Antibody Fv design against a CheB-type methylesterase domain

The target is the CheB-type methylesterase domain of protein-glutamate methylesterase/protein-glutamine glutaminase from Caldanaerobacter subterraneus subsp. tengcongensis.

Target sequence: ISKKEIVVVIGVSTGGPKTLMEILPYLPSDFPAAVLVVQHMPPGFTQSFAQRLDQSCNLKVKEAEDKAFIEPGTVIIAKGGWHLVVERDSRSSKLITRLTQKPEETLYKPSINVTMKSVLENVDGRNIIGILLTGMGDDGADMMVEIRKRGGLTIAESQETAIVYGMPRAAVERGGAEIVAPAYKISDILLKKVNEY

Starting Fv, numbered sequentially along each chain: VH: EVQLVESGGGLVQPGGSLRLSCAASGFTFSSSSIHWVRQAPGKGLEWVAGITPRNGYTYYADSVKGRFTISADTSKNTAYLQMNSLRAEDTAVYYCARSNFTGYGAFSYWGQGTLVTVSS VL: DIQMTQSPSSLSASVGDRVTITCRASQFAPPKFLAWYQQKPGKAPKLLIYGASNLQSGVPSRFSGSGSGTDFTLTISSLQPEDFATYYCQQANGRIYTFGQGTKVEIK

A model of the two together, with the target as the first chain:
């Protein structure tokens, strides 16, 4: 029996490290989805951030590398200073990560919309779970709409827990959030959804 | 119905090797984690090793790290425990157990156990 | 690693008694990853409670679990003859699985 390619994409900015600690440590070691995390963060900080998360999580957590396979049950942290893009390996057709500077003219590298768009181009939309958490601005909100349109589950952090209720509010206002939930409930929502596949 | 059946236990001398098998049926092997738990005579439960077949990640208790290797063959729905450099304190009943993510790592199904005796 | 200490190590009780078994973690243990098992002589353990308080399917409602932080409790509200067994708690957080030492419940 083949397993579906389930991809969770999490976008987060201001307050993100604290918020991610309310979600990722509560995913059990046999969680069946690959988890991509785009935390707005400068170059030089994401390696130690991934290492700290790895120490607190049951899933293995690592900073993204160029041309690495995207393993189910692994958390991949986008590298500060680079966009994280999903592609398919030409030989195996398996999902891989790519690091790129393009598009160069984004407010953030990594950009949440860039990663989410690449996932939408390579993964059946019904198998995508998009999550947009605390942060200023609206990066990720448009691709949350597109994920929802393609049949994926979309979750926005609620105002109750968002340290900055900007990005999740933008997703809600644009109709890109099917579920609005406080951070501490999101891990259980994920577990319920991935069990349905 | 979910079943786990261990085999491969027996008598072995210190320093020897033994391979245990855990044959699984009634569930999708790739949706689960498989664990080995041992119980020395008259003693409590001790987790030994675990594998998540979906990604191949393995985990070991410090007491066996470097000596034991857990593996899985998804085409046969079977997990294995290769035990090398066996010591007297490895004498135990070895259980195979299954967990899944909806149970948060709890071991919902267990095999009957297989006895390993390490004695000269 | 989180170490789990059970108390008491054994107890004697009569049918109908309320029985309480305590499990203490050496540091904060998320309740989500806390489980309880029953084991009868010569048998494999059987899962009773997962997530500190969720009753496993097929387990009688006289069993309940509670707790958070470092202290967790298994309660049998009215002990039955089939409940005489050894009980173990387990912590599954941190990629390492740790059992308590066990509590033997004996008939008085």
């Amino acid at each position: 029996i083949s397993k579906k390619e389930i991809v969770v994409v999490i976008g987060v900015s201001t307050g993100g490290p604290k918020t991610l600690m309310e979600i990722l440590p509560y995913l059990p070691s046999d969680f069946p989805a690959a988890v991509l995390v785009v935390q707005h963060m400068p170059p030089g900080f994401t390696q130690s951030f991934a290492q700290r998360l790895d120490q607190s999580c049951n899933l293995k957590v690592k900073e993204a590398e160029d041309k690495a396979f995207i393993e189910p049950g692994t958390v991949i942290i986008a590298k500060g200073g680079w966009h994280l893009v999903v592609e398919r390996d030409s030989r195996s057709s398996k999902l891989i990560t790519r690091l790129t500077q393009k598009p160069e003219e984004t407010l953030y590298k990594p950009s949440i919309n860039v990663t989410m768009k690449s996932v939408l181009e390579n993964v059946d939309g019904r198998n995508i779970i998009g999550i947009l958490l605390t942060g200023m601005g609206d990066d990720g909100a448009d691709m949350m709409v597109e994920i929802r349109k393609r049949g994926g589950l979309t979750i926005a952090e609620s105002q109750e827990t968002a340290i900055v209720y900007g990005m999740p509010r933008a997703a809600v206002e644009r109709g890109g959030a099917e579920i609005v939930a406080p951070a501490y409930k999101i891990s259980d929502i994920l577990l319920k959804k991935v069990n349905e596949y | 119905e979910v079943q786990l059946v261990e085999s491969g236990g027996g008598l072995v001398q210190p320093g020897g090797s033994l391979r245990l098998s855990c044959a699984a049926s009634g569930f999708t092997f790739s949706s689960s984690s498989i664990h080995w738990v041992r119980q020395a005579p008259g003693k409590g439960l001790e987790w030994v090793a675990g594998i998540t077949p979906r990604n191949g990640y393995t985990y070991y208790a410090d007491s066996v790290k470097g000596r034991f290797t857990i593996s899985a063959d998804t085409s046969k729905n079977t997990a294995y425990l290769q035990m090398n450099s066996l010591r007297a304190e490895d004498t135990a009943v070895y259980y195979c157990a299954r967990s899944n993510f909806t149970g948060y790592g709890a071991f919902s199904y267990w095999g009957q156990g297989t006895l390993v005796t390490v004695s000269s | 690693d989180i170490q789990m200490t059970q108390s008491p190590s054994s107890l004697s009780a009569s049918v109908g008694d309320r029985v309480t078994i305590t499990c203490r973690a050496s540091q904060f243990a998320p309740p989500k990853f806390l489980a309880w098992y029953q084991q009868k002589p010569g048998k494999a353990p059987k899962l009773l409670i997962y997530g500190a308080s969720n009753l496993q399917s097929g387990v009688p409602s006289r069993f309940s679990g509670s707790g958070s932080g470092t202290d967790f409790t298994l309660t049998i509200s009215s002990l039955q003859p089939e409940d005489f067994a050894t009980y173990y708690c387990q912590q599954a957080n941190g990629r390492i699985y740790t059992f308590g030492q066990g509590t033997k419940v004996e008939i008085k």

All structures and binding effects here are computed predictions, not measurements.

1. VH Y57H replaces a CDR-H2 tyrosine that lies against target K60 and hydrogen-bonds to T74. Judged against the starting Fv, it confers improved predicted binding. Histidine keeps the K60 contact and bonds to target E71 instead, perhaps a better partner for the shorter ring. This variant becomes the parent sequence, the best so far and the basis for further mutations.

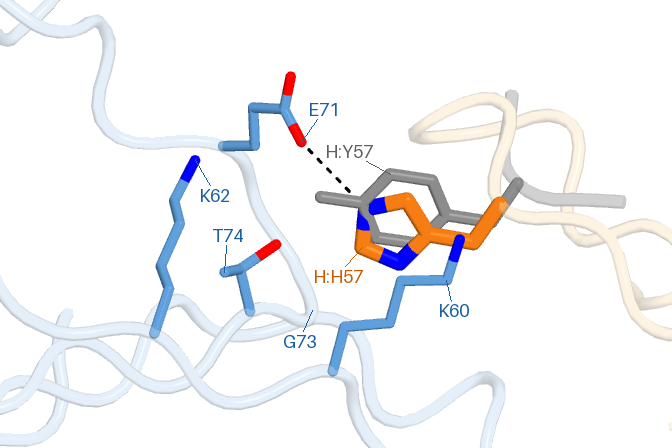
VH Y57H near target K60, E71 and T74, with the old side chain gray, the new one orange and target residues blue. These views use one predicted model apiece and draw its polar contacts as dashes; the discussion ignores those that don't recur across predictions.

2. VL K32N removes a CDR-L1 lysine that touches target Y26, hydrogen-bonds to S187 and forms a salt bridge with D188. The takeaway: predicted binding deteriorates. Asparagine makes no stable contact, probably because it lacks both the reach and the charge to engage D188.

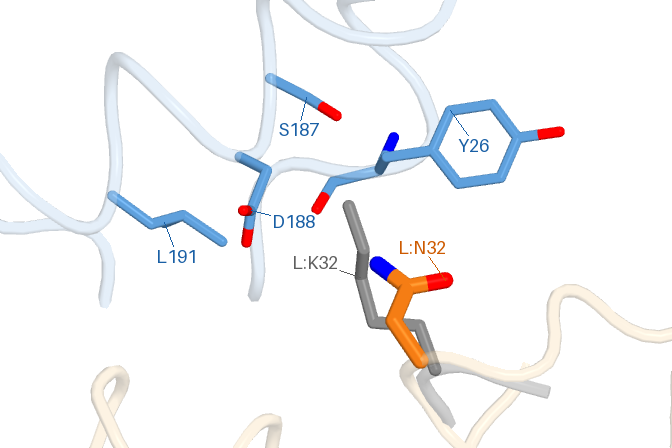
VL K32N with target Y26, S187, D188 and L191.

3. VH F101H alters the CDR-H3 ring that rests on target P28, D30, P32, V194 and N195, while its backbone bonds to D30. In this variant, the modelled hold on the target is much weaker. No reliable binding pose emerges, suggesting that a smaller, polar ring suits this largely nonpolar patch poorly.

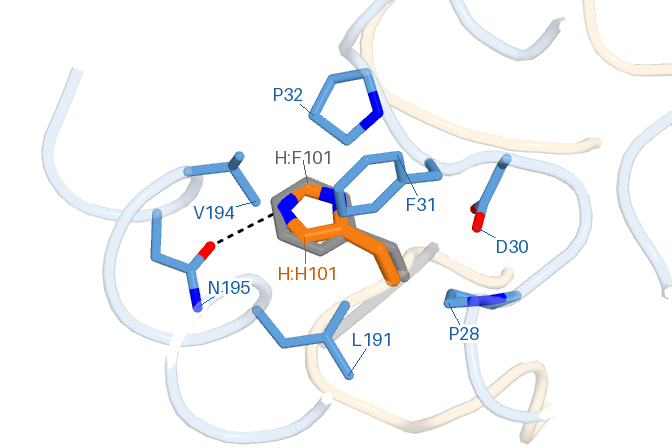
VH F101H with target P28, D30, P32, V194 and N195.

4. VH T58D changes a CDR-H2 residue with no consistent target contact. Against the parent sequence, it confers essentially no change in predicted binding, and is not kept. The aspartate only grazes target K60, apparently too loosely for the opposite charges to help.

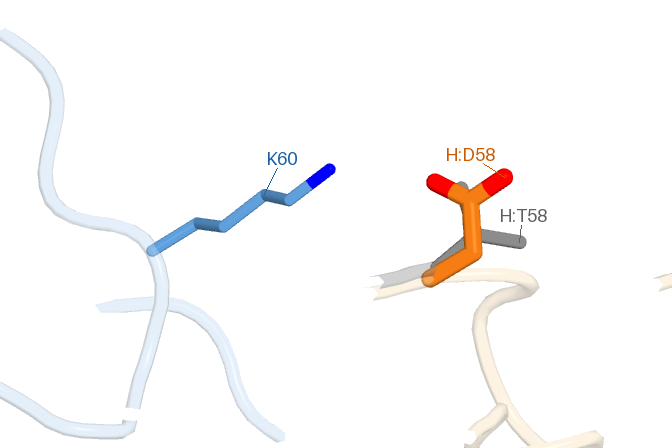
VH T58D beside target K60.

5. VL G94K adds a side chain in CDR-L3, where glycine offers only a backbone hydrogen bond to target N58. Here, predicted binding improves. Lysine preserves that bond and also lies against target S56, so the added contact surface may explain the gain. The mutation joins the parent sequence.

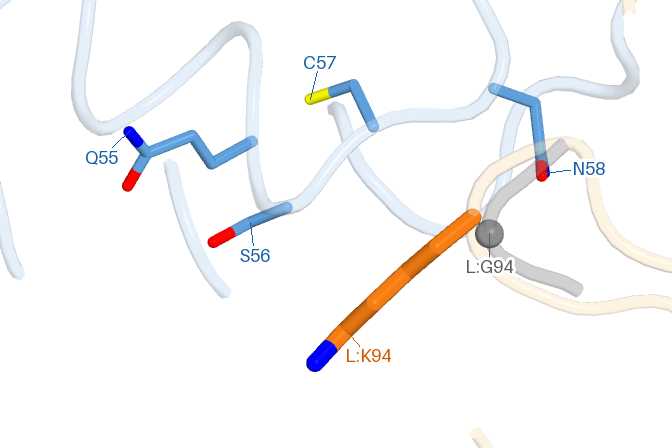
VL G94K with target Q55, S56, C57 and N58.

6. VH S32N + VH Y104F + VL K94H changes residues that, respectively, brush target D30, rest on L191, and contact S56 and N58. The variant's predicted hold on the target is weaker. Both VH positions keep their contacts, and VL H94 even adds contact with target Q55 and a bond to the S56 backbone. The contacts do not explain the decline, and no single mutation can be blamed.

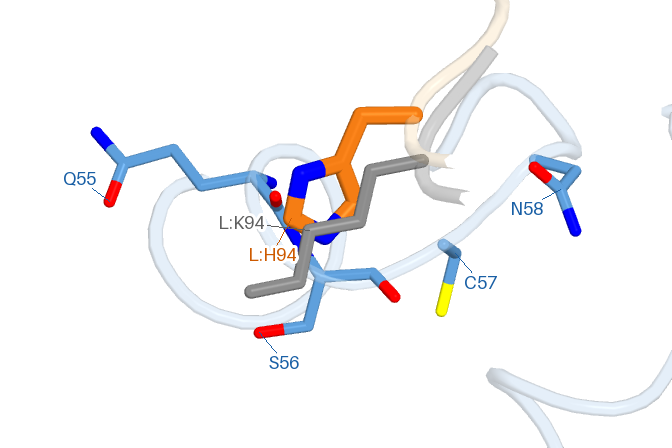
VL K94H with target Q55, S56, C57 and N58.

7. VH R54Y + VL K94N + VL R95K acts on two loops. VH R54 lies on target P32 and P72, and VL K94 contacts S56 and N58. VL R95 forms a salt bridge with target D54, touches K60, and bonds to the backbones of D54, C57, N58 and L59. Relative to the parent sequence, the combination confers diminished predicted binding. VH Y54 retains both prolines, VL N94 moves from target S56 to Q55, and VL K95 keeps most of arginine's network but loses the side-chain bond to the N58 backbone. Their effects cannot be separated.

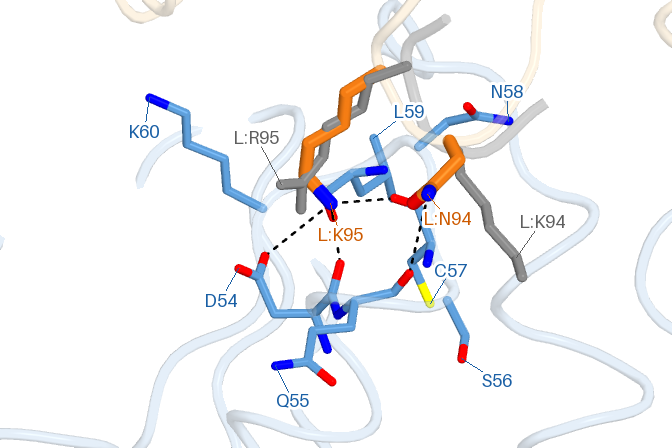
VL R95K and VL K94N along target residues D54 to K60.

8. VL R95H changes that same arginine alone, with its salt bridge to target D54 and its cluster of backbone bonds. The takeaway: modelled binding deteriorates. Histidine contacts target S29 instead, VL K94 takes over the D54 salt bridge, and several VH contacts with target D30 and P72 disappear. A short, mostly neutral ring probably cannot serve the backbone carbonyls that a long cation reaches.

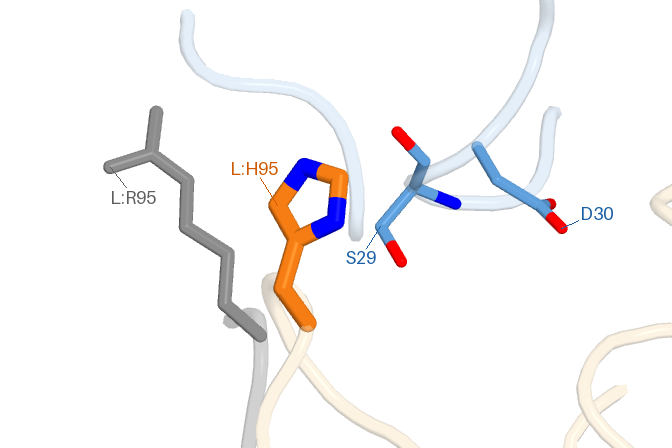
VL R95H with target S29 and D30, the old binder superimposed on the new pose.

9. VL R95D reverses the charge that faces target D54 and the neighboring backbone. In this variant, the predicted hold is far weaker, and no dependable pose is found. Aspartate cannot donate arginine's hydrogen bonds, and is likely repelled by both target D54 and the carbonyl oxygens.

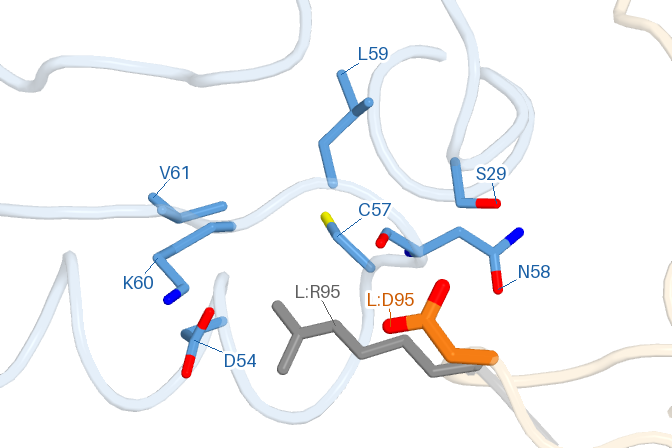
VL R95D with target D54, C57, N58, L59 and K60.

10. VH S99G + VL F33W + VL K94I replaces a serine that skims target D30, a CDR-L1 ring seated on Y26 and P28, and the lysine at S56 and N58. Compared with the parent sequence, it confers greatly diminished predicted binding. The complex has no trustworthy pose to inspect. Crowding by tryptophan, a looser CDR-H3 or a branched residue in CDR-L3 could each contribute.

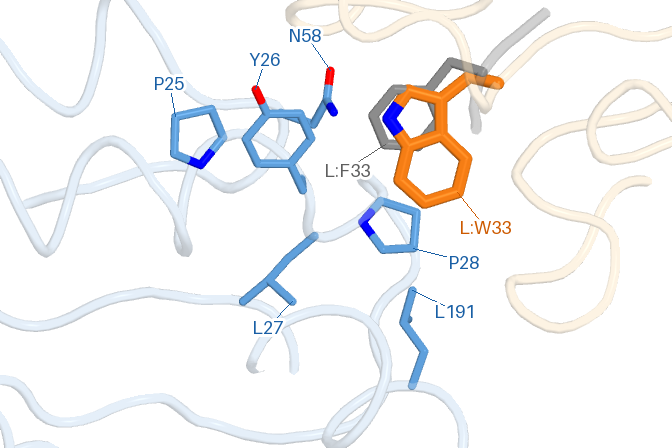
VL F33W with target P25, Y26, L27 and P28.

11. VH S33A + VH F101G + VL K32R alters a serine against target D30, the ring spanning P28 to N195 across the nonpolar patch, and the lysine bonded to S187 and D188. Predicted binding deteriorates sharply. VL R32 keeps both partners and adds target L191 and the Y26 backbone, but VH A33 and G101 hardly reach the target. Given step 3, losing the phenylalanine is the likeliest cause, though it is not isolated here.

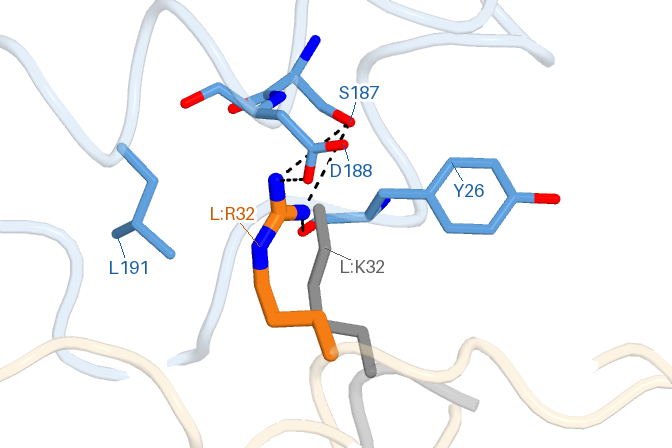
VL K32R with target Y26, S187, D188 and L191.

12. VH F101W enlarges the ring that covers target P28, D30, P32, L191, V194 and N195 in the parent sequence. The variant's computed hold is about the same, and it is not adopted. Tryptophan keeps those contacts and adds target F31, while VH T102 loses target N195 and VH Y104 loses L191. The patch seems to accept a larger aromatic, with gains and losses cancelling.

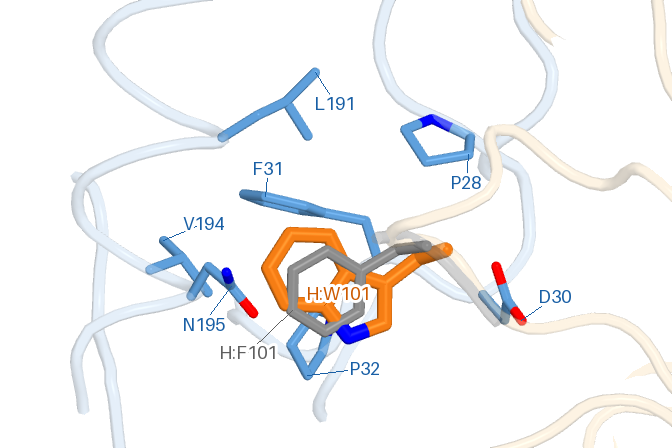
VH F101W with target P28, D30, F31, P32, L191, V194 and N195.

13. VL P30I replaces a CDR-L1 proline resting on target Y26. Judged against the parent sequence, it confers no appreciable change in predicted binding, so proline stays. Isoleucine touches target P25 as well as Y26, while VH Y59 loses target S29. Either nonpolar side chain appears adequate.

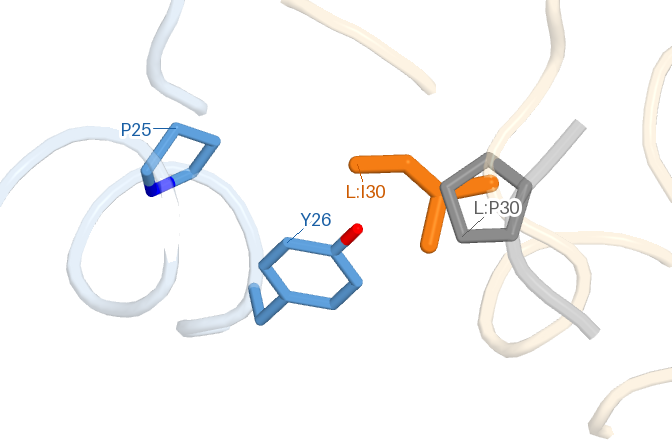
VL P30I with target P25 and Y26.

14. VH S32A + VH F101V + VL F28G changes the ring on the nonpolar patch and two residues that only brush the target, VH S32 at D30 and VL F28 at Y26. The takeaway: predicted binding falls steeply. VH V101 retains only target P28, D30 and N195, the other two positions lose contact, and the pose shifts, taking VH R54 off both target prolines. Valine is plausibly too small for the patch, although the other mutations may contribute.

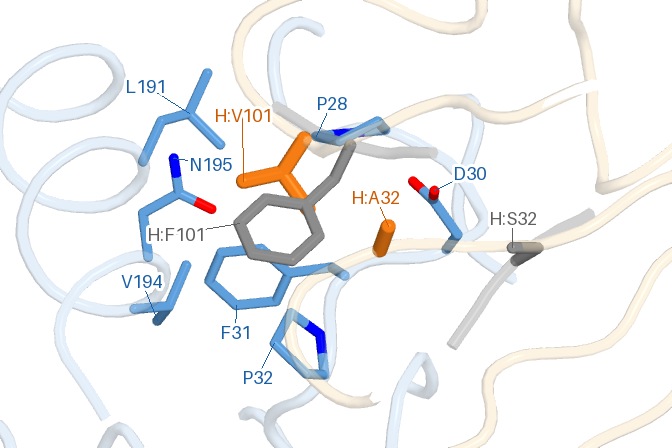
VH F101V and VH S32A with target P28, D30, P32, V194 and N195.

15. VH N100T swaps a CDR-H3 residue in marginal contact with target D30. The modelled hold is essentially unchanged, and the parent sequence stands. Threonine is just as marginal, suggesting that neither side chain contributes much.

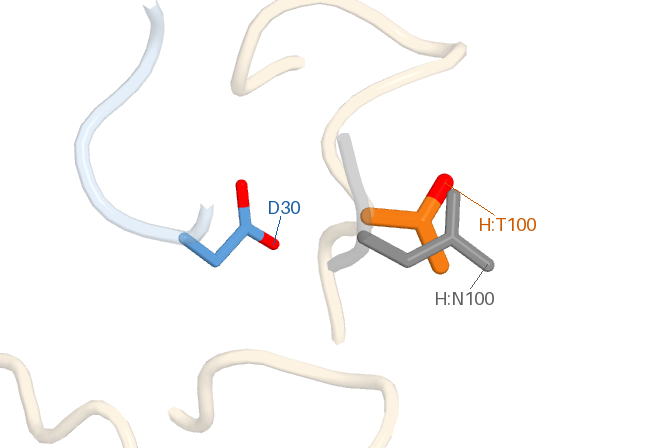
VH N100T beside target D30.

16. VH S32E puts an acid in CDR-H1 where serine grazes target D30. Against the parent sequence, it confers no real change in predicted binding, and is not kept. Glutamate makes no lasting contact, which may spare it repulsion from target D30. VH S99 gains a bond to that aspartate, while VH S33 and T52 lose contact with it.

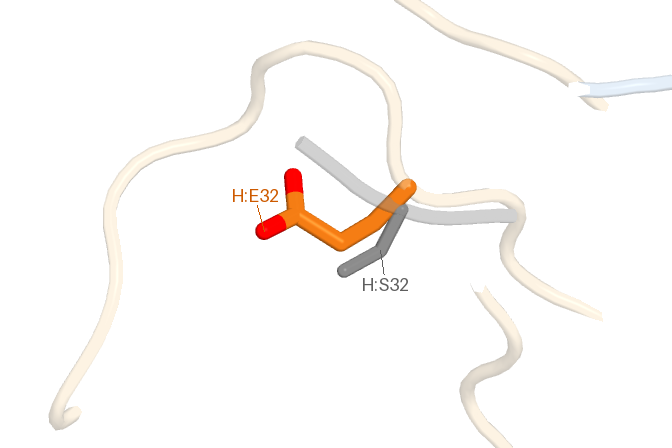
VH S32E, with no target residue close enough to be drawn.

17. VH T52V + VL K32R + VL R95K changes a CDR-H2 threonine against target D30, the lysine at S187 and D188, and the arginine at D54. Here, predicted binding improves, and all three are carried forward. VH V52 stays on target D30, and VL R32 adds L191 and the Y26 backbone to its existing partners. VL K95 keeps the salt bridge and three bonds to the target backbone, while VH Y59 gains one to N58. Arginine's broader contacts at VL 32 may help, but credit cannot be assigned. Both VL mutations also appear in poorer variants (steps 7 and 11), so a combination says little about any one member.

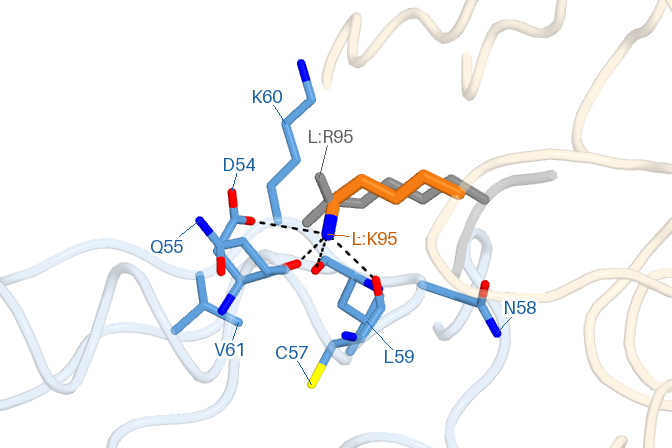
VL R95K with target D54, C57, N58, L59 and K60.

The best design overall comes from step 17. It carries VH T52V + VH Y57H + VL K32R + VL G94K + VL R95K, has a confidently modelled interface, and is predicted to bind far better than the starting Fv.

Final sequence: VH: EVQLVESGGGLVQPGGSLRLSCAASGFTFSSSSIHWVRQAPGKGLEWVAGIVPRNGHTYYADSVKGRFTISADTSKNTAYLQMNSLRAEDTAVYYCARSNFTGYGAFSYWGQGTLVTVSS VL: DIQMTQSPSSLSASVGDRVTITCRASQFAPPRFLAWYQQKPGKAPKLLIYGASNLQSGVPSRFSGSGSGTDFTLTISSLQPEDFATYYCQQANKKIYTFGQGTKVEIK

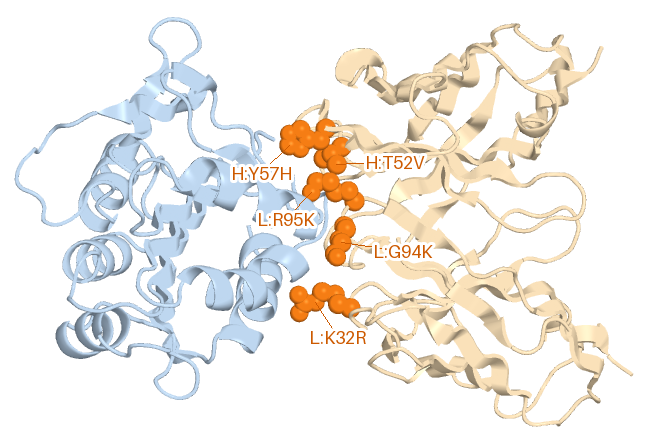
The final complex, with the target pale blue, the binder pale orange and side chains that differ from the start as orange spheres.

For this target, the predictions favor three anchors. VH 101 needs a large hydrophobic aromatic, phenylalanine or tryptophan, over the patch around target P32 and V194. VL 95 needs a long cation, arginine or lysine, for target D54 and the nearby backbone carbonyls. VL 32 needs another to reach target S187 and D188.

Around these anchors, the predictions favor histidine over tyrosine at VH 57, beside target K60, and lysine over glycine at VL 94, against target S56. VH 32, 58 and 100 and VL 30 tolerate the single substitutions tried without a computed gain. The changes to avoid are a small or polar residue at VH 101, histidine or especially an acid at VL 95, and a short neutral residue at VL 32.